Mutating a minibinder against an oyster C1q-like protein

The target was complement C1q-like protein 4 from Ostreidae, possibly a single domain of it: MCRILINNIAVPGTSESFQEPVIFHSYLSNNSPPNLGTHHVIAFDAIPINKGNGYHHDNGIFEAPRPGTYVFFWTINTYPRGYIRTELVVNGNVISSGVTDSHADDGIMSGTNVAIADLVTGDHVYVRLRHTAINYIYSNAEGRSTFSGWLLH

The starting binder was: MKADLSGYSDDELDALYDVAIANLKIIDQGGEPTQNALWDAFRARNPGGDIDDIAAEILAEIQRRQ

The two are predicted to dock like this:
């Protein structure tokens, strides 16, 4: 009876098969300045998790520490009467986008987006504004705007 | 280049803001802005600038008056 299951991604006893996790979770500690301009890269300043050390909070760029398929999530909250458009960029190429829209409302709106990309070592991934943000990116302890990702395999 | 918003009432600014956002959504989808008499007159008087920046300016003025 075979004990090595195809759906088990780890094979005990071979060091070539095991890789350390690559995973980060970041968020904005505070609301952004209002009306950040077109193509502004959002630097999520808080990084409670950064296994593999790929995320750099000072410029908001994730640098892939090794090749593989990565999953990325980003959540953008908009301040009341706001309209925020974002893009996930890999090495200067837009691979996905999102919109969070509260322009007609007095409430905060939240938009969560996902993208999957095959990366090689040194590839850069970041969330940027597609156009001028209208109002603030809302973020505080009650509702944080986030950027997260991990190596799937 | 800031738009001249001094001659508009609060209600007119709210209407201009709503039209600006509606047009942004249409332009984002590759469409043509809708016709709106207040907006068209405003743009004739303020012909420059990216609509994104103009929408942000209108909202800032609405908030300043509050």
């Amino acid at each position: 009876m075979c004990r090595i299951l195809i759906n088990n991604i780890a094979v005990p006893g071979t060091s070539e098969s095991f890789q350390e996790p690559v995973i980060f979770h970041s968020y904005l500690s505070n609301n952004s300045p209002p009306n950040l301009g077109t193509h502004h890269v959002i630097a999520f300043d808080a990084i409670p998790i950064n296994k593999g050390n790929g995320y750099h909070h000072d410029n908001g760029i994730f640098e892939a520490p090794r090749p593989g398929t990565y999953v990325f999530f980003w959540t953008i909250n908009t301040y009341p009467r706001g309209y925020i458009r974002t893009e996930l960029v890999v090495n200067g190429n837009v691979i996905s986008s999102g919109v969070t829209d509260s322009h007609a409302d007095d409430g905060i709106m939240s938009g969560t987006n996902v993208a999957i990309a095959d990366l090689v070592t040194g590839d850069h991934v970041y969330v940027r504004l597609r156009h001028t943000a209208i109002n603030y990116i809302y973020s505080n302890a009650e509702g944080r705007s986030t950027f997260s990702g991990w190596l799937l395999h | 280049m800031k738009a001249d918003l001094s001659g508009y009432s609060d209600d007119e600014l709210d209407a201009l803001y709503d039209v600006a956002i509606a047009n942004l959504k249409i332009i984002d989808q590759g469409g043509e802005p809708t016709q709106n008499a207040l907006w068209d007159a405003f743009r004739a008087r303020n012909p420059g600038g990216d609509i994104d920046d103009i929408a942000a300016e209108i909202l800032a003025e609405i908030q300043r008056r509050q």

All structures and binding effects here are computed, not measured, and may be mistaken.

Step 1. A56V+L59E was predicted to improve binding. Both positions lie in the binder's third helix. V56 kept alanine's contact with target N35 and also reached I134. L59 had only rested against target R81 and N135, whereas glutamate added a salt bridge to the first and a hydrogen bond to the second, a plausible match for this polar patch. Binder I62 and Q63 also engaged R81, while D14 and D18 lost their salt bridges to it. Neither mutation was tested alone. This variant became the template, the best design so far and the basis for the next step.

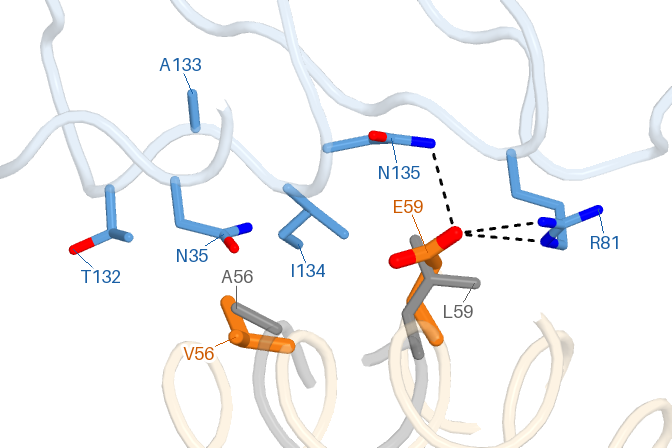
L59E and A56V (old side chains gray, new ones orange) with target residues in blue, including N35, R81, I134 and N135. In every panel, a dashed line is a polar contact in that particular model; the discussion ignores those that don't recur across predictions.

Step 2. With Y17V+K25E, the modelled interaction got much weaker, and the template stayed. In the first helix, Y17 had lain against target R81, H103 and I134 and hydrogen-bonded to the R81 backbone. K25 had touched target Y83 and paired with D101. The variant could not be placed reliably, so explanations are inferences: valine may be too short to replace the ring, and glutamate could repel D101.

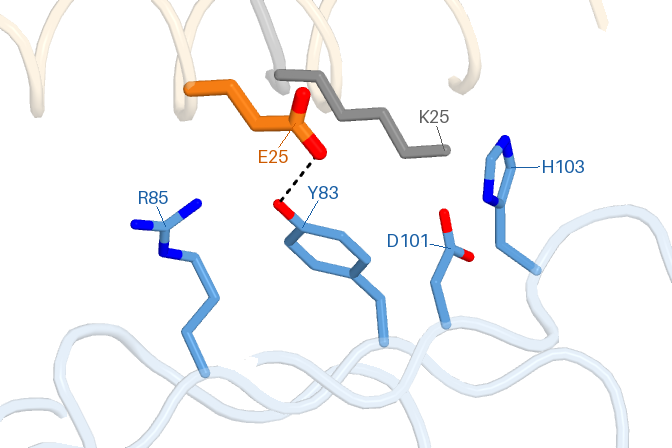
K25E with target Y83, R85, D101 and H103.

Step 3. Y17V+A55G+E59Y brought a large predicted loss and was dropped. Its binding geometry was uncertain. Besides losing the ring at 17, it lacked the A55 methyl group that had met target I134 and the E59 charge that had paired with target R81. Glycine also tends to destabilize helices.

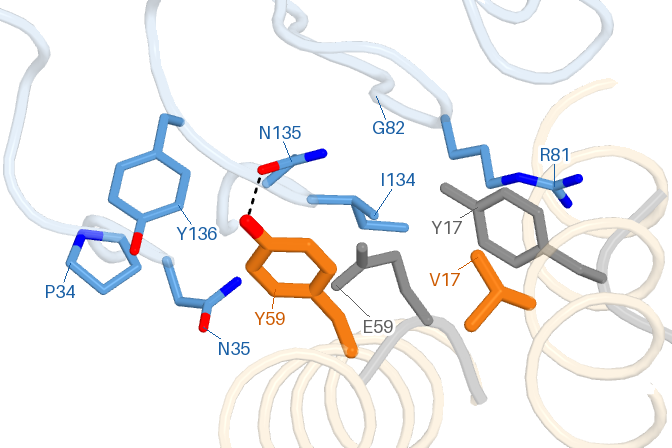
E59Y and Y17V with target residues including R81, I134 and N135.

Step 4. The calculation strongly disfavored Y17L+D28N+E59I, leaving the template unchanged. No dependable complex emerged. The template's D28 had formed salt bridges with target R85 and R130, and E59 with R81, so neutralizing both probably cost attraction to these arginines. Leucine at 17 was hydrophobic but lacked a ring's flat face.

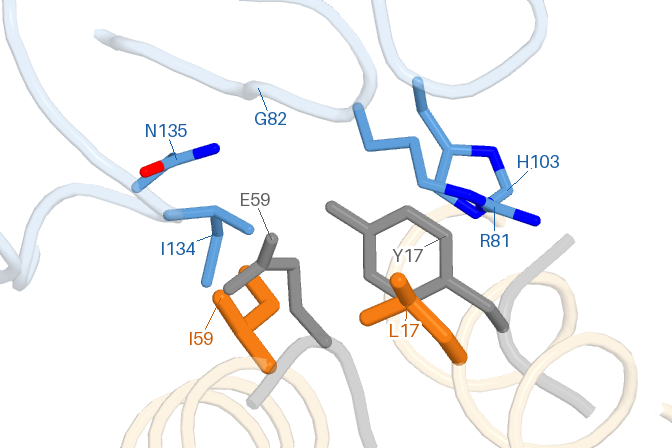
E59I and Y17L with target R81, G82, H103, I134 and N135.

Step 5. I21L+Q66E was predicted to impair binding and was set aside. I21 had sat against target Y83 and H103, while Q66, at the binder's tip, only grazed R81. Leucine matches isoleucine in size but branches differently, which may have spoiled the fit, although the model was too uncertain to show this.

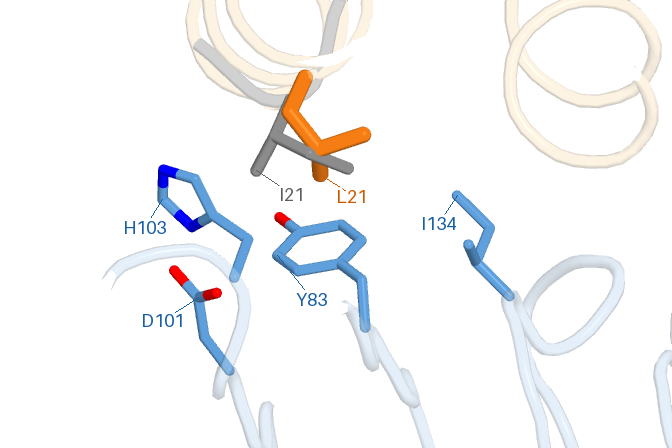
I21L with target Y83, D101, H103 and I134.

Step 6. I21L+Q63Y was expected to be a much weaker binder and was discarded, again without a trustworthy placement. The predicted loss exceeded that of step 5, which shared I21L. The difference could reflect removal of the hydrogen bond from Q63 to target R81, or some compensation from Q66E in the earlier variant.

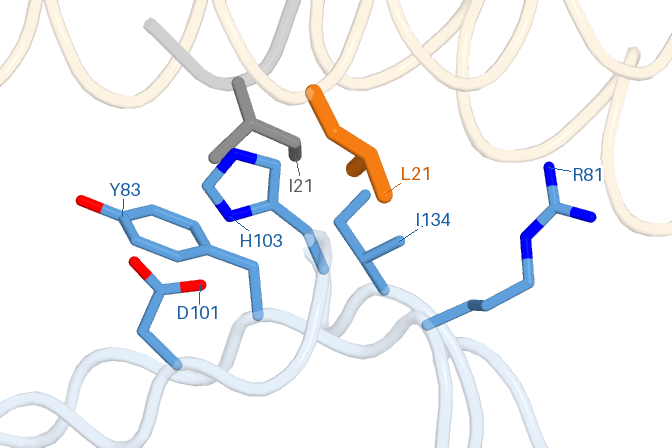
I21L with target R81, Y83, D101, H103 and I134.

Step 7. For Y17D+K25H+A55M, the predicted loss was large, so the template stood. How the variant would sit was unclear. Aspartate put a small, charged group where a ring had covered target H103 and I134. Histidine, usually neutral, was a poor substitute for lysine opposite target D101, and methionine may have crowded I134.

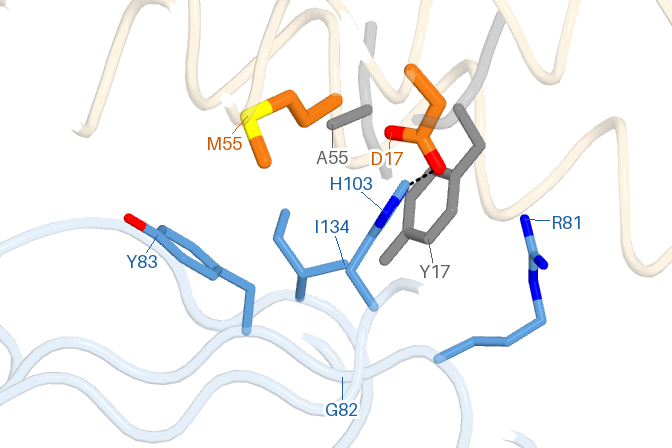
Y17D and A55M with target R81, G82, Y83, H103 and I134.

Step 8. D28E+A55R made the modelled interaction far weaker and was not kept. Glutamate preserved the charge facing target R85 and R130 but lengthened the side chain. Arginine introduced bulk and charge where alanine had met the hydrophobic target I134. That seems the harsher change, but with no reliable structure and no separate tests, either could have been responsible.

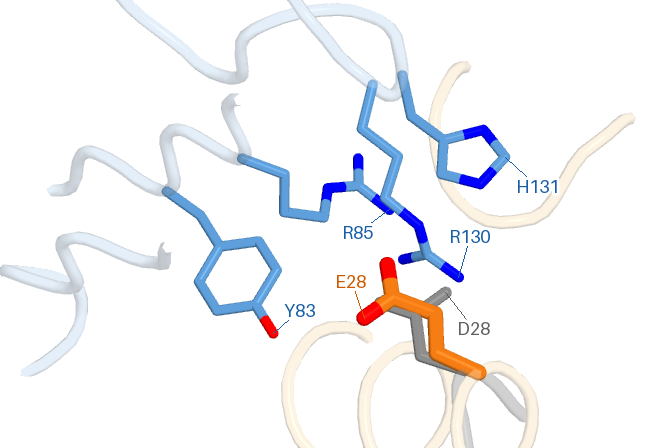
D28E, with the variant laid onto the template's pose, beside target Y83, R85, R130 and H131.

Step 9. I21Y+K25H+Q66A was heavily disfavored by the calculation, and the template remained. The arrangement of this complex was also unresolved. Tyrosine may have been too large for the space I21 had filled beside target Y83 and H103, and histidine probably gave up the salt bridge to target D101. Q66 had little contact to lose.

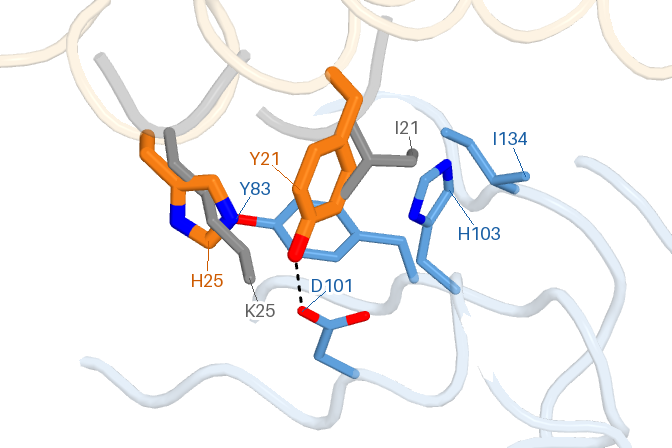
I21Y and K25H with target Y83, D101, H103 and I134.

Step 10. V56I+E59L+Q66R gave a predicted loss and was not adopted. I56 touched target N35 and I134, just as valine had. L59 stayed against target R81 and N135 but without the salt bridge and hydrogen bond. R66 paired with target D106, yet brought its positive charge close to R81. Binder D14 and D18 regained their salt bridges to R81, while I62 and Q63 left it and A55 left I134. The third helix thus appeared less well anchored.

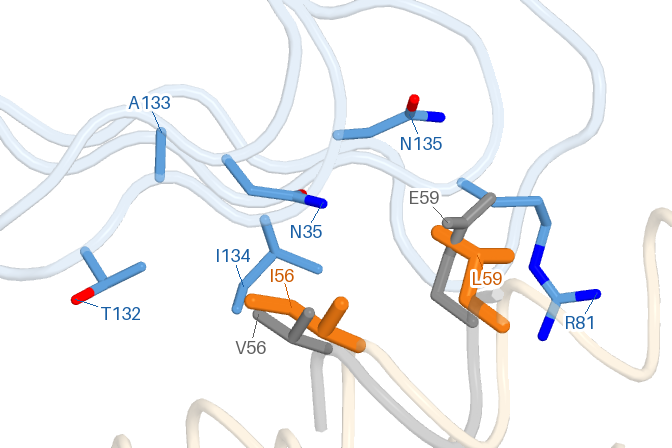
V56I and E59L with target residues including N35, R81, I134 and N135.

Step 11. I21V+I26A+E59L was expected to be a weaker binder, so the template was retained. V21 still met target Y83 and H103, and position 26 had no lasting target contact before or after. L59 touched only target N135. Binder D14 paired with R81 again, but the target contacts of A55, I62 and Q63 vanished, as in step 10. That repetition suggested that E59 helped hold the third helix against the target.

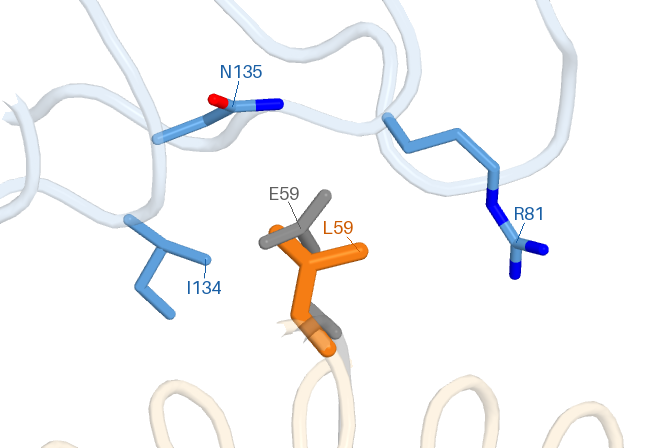
E59L with target R81, I134 and N135.

Step 12. A15R+Y17F+L24I produced a large predicted gain and became the template. F17 kept the contacts with target R81, H103 and I134 but gave up tyrosine's hydrogen bond to the R81 backbone, suggesting that the ring mattered more than the hydroxyl. I24 met target Y83 as leucine had, and position 15 remained without a stable target contact. Binder I21 now reached I134, while D28 lost its salt bridge to target R130. Better hydrophobic packing may have contributed, but the contacts did not explain so large a change or single out one mutation.

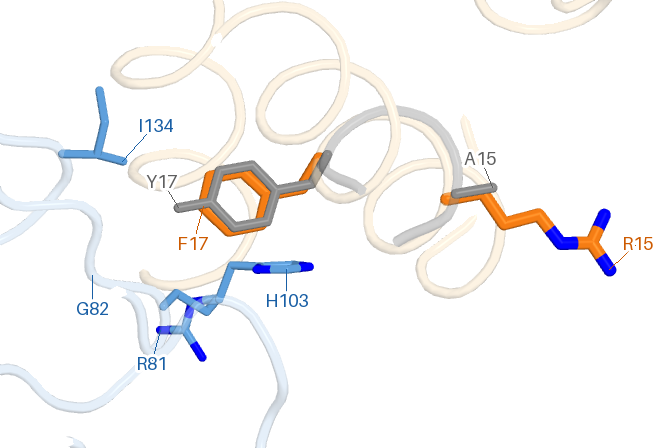
Y17F and A15R with target R81, G82, H103 and I134.

Step 13. F42M+I54V was favored by the calculation and was carried forward as the template. Neither position 42, in the second helix, nor 54, in the third, held a steady contact with the target before or after. Binder I24, however, gained a contact with target I134. The effect was presumably indirect, perhaps through a shift in how the binder's helices fitted together.

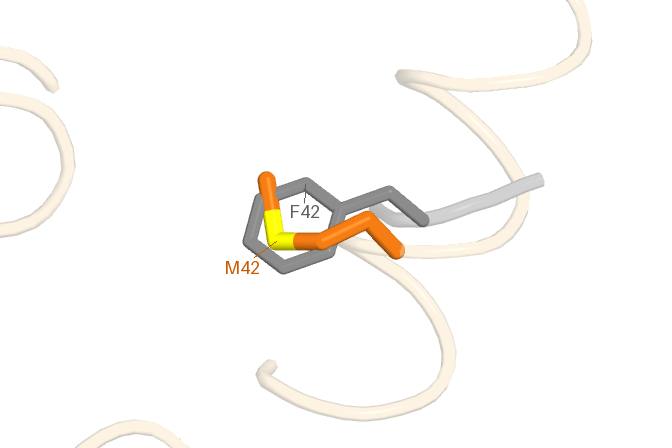
F42M, with no target residue close enough to be drawn.

Step 14. F17I+Q66W was predicted to impair binding severely and was rejected. No convincing bound structure was obtained. Isoleucine kept position 17 hydrophobic but removed the ring that had spanned target R81, H103 and I134, echoing the earlier valine and leucine variants. A bulky tryptophan near R81 may also have interfered.

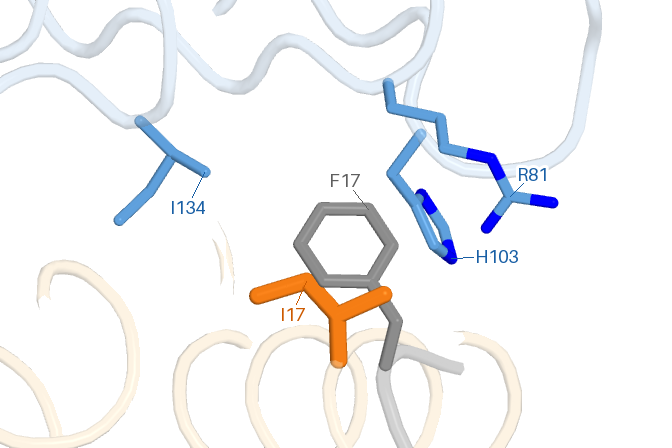
F17I with target R81, H103 and I134.

Step 15. With F17T+I21N+E59Y, the modelled interaction weakened sharply, and the template was kept. The variant's position on the target was uncertain. Small polar residues replaced hydrophobic ones that had covered target H103 and its neighbors, and tyrosine could not supply glutamate's salt bridge to target R81.

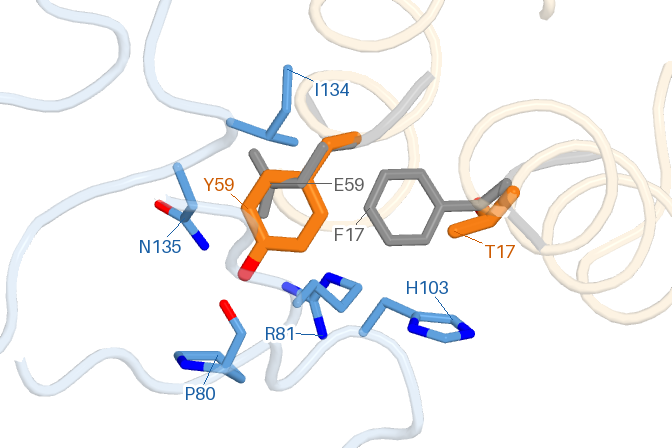
E59Y and F17T, with the variant laid onto the template's pose, beside target P80, R81, H103, I134 and N135.

Step 16. A large predicted loss followed I21N+D28N, which left the template in place. Although the complex could not be modelled dependably, asparagine at 21 probably suited the rings of target Y83 and H103 less well than isoleucine. At 28, it removed the charge that had paired with target R85.

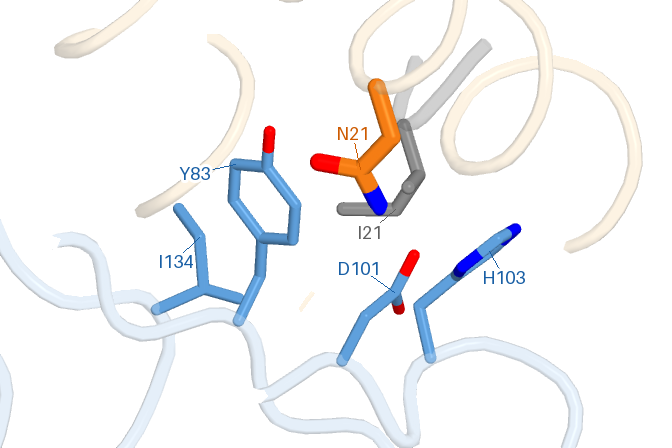
I21N with target Y83, D101, H103 and I134.

The best design came from step 13 and carried A15R+Y17F+L24I+F42M+I54V+A56V+L59E. It had a confidently modelled interface and was expected to be a much stronger binder than the start.

Its sequence was: MKADLSGYSDDELDRLFDVAIANIKIIDQGGEPTQNALWDAMRARNPGGDIDDVAVEIEAEIQRRQ

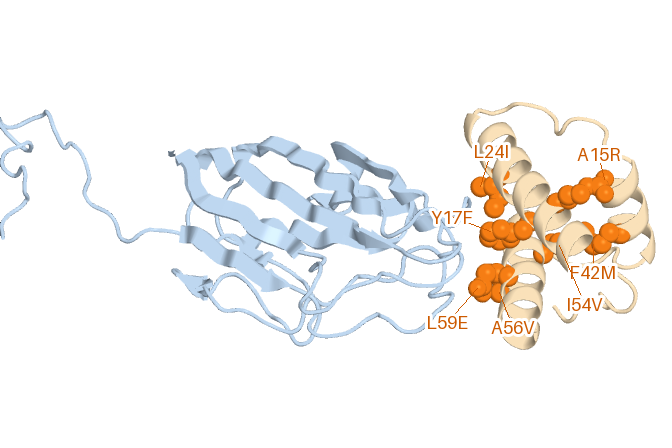
The whole final complex, with the target pale blue, the binder pale orange and the side chains that differ from the start as orange spheres.

For this target, the predictions favor a hydrophobic center flanked by matched charges. On the binder's first helix, that means an aromatic ring at 17 against target R81, H103 and I134, and isoleucines at 21 and 24 covering target Y83, H103 and I134 between them. On the third helix, it means compact A55 and V56 beside target I134 and N35, respectively. Around these, binder K25 pairs with target D101, and D28 and D52 with target R85. Binder E59 engages target R81 and N135, with I62 and Q63 also meeting R81.

The predictions argue against removing the ring at 17, reshaping I21, putting glycine or a bulky residue at 55, or giving up the charges at 25, 28 and 59. Because every variant combined mutations, these preferences remain inferences, best supported where the pattern recurred, as at 17, 21 and 59.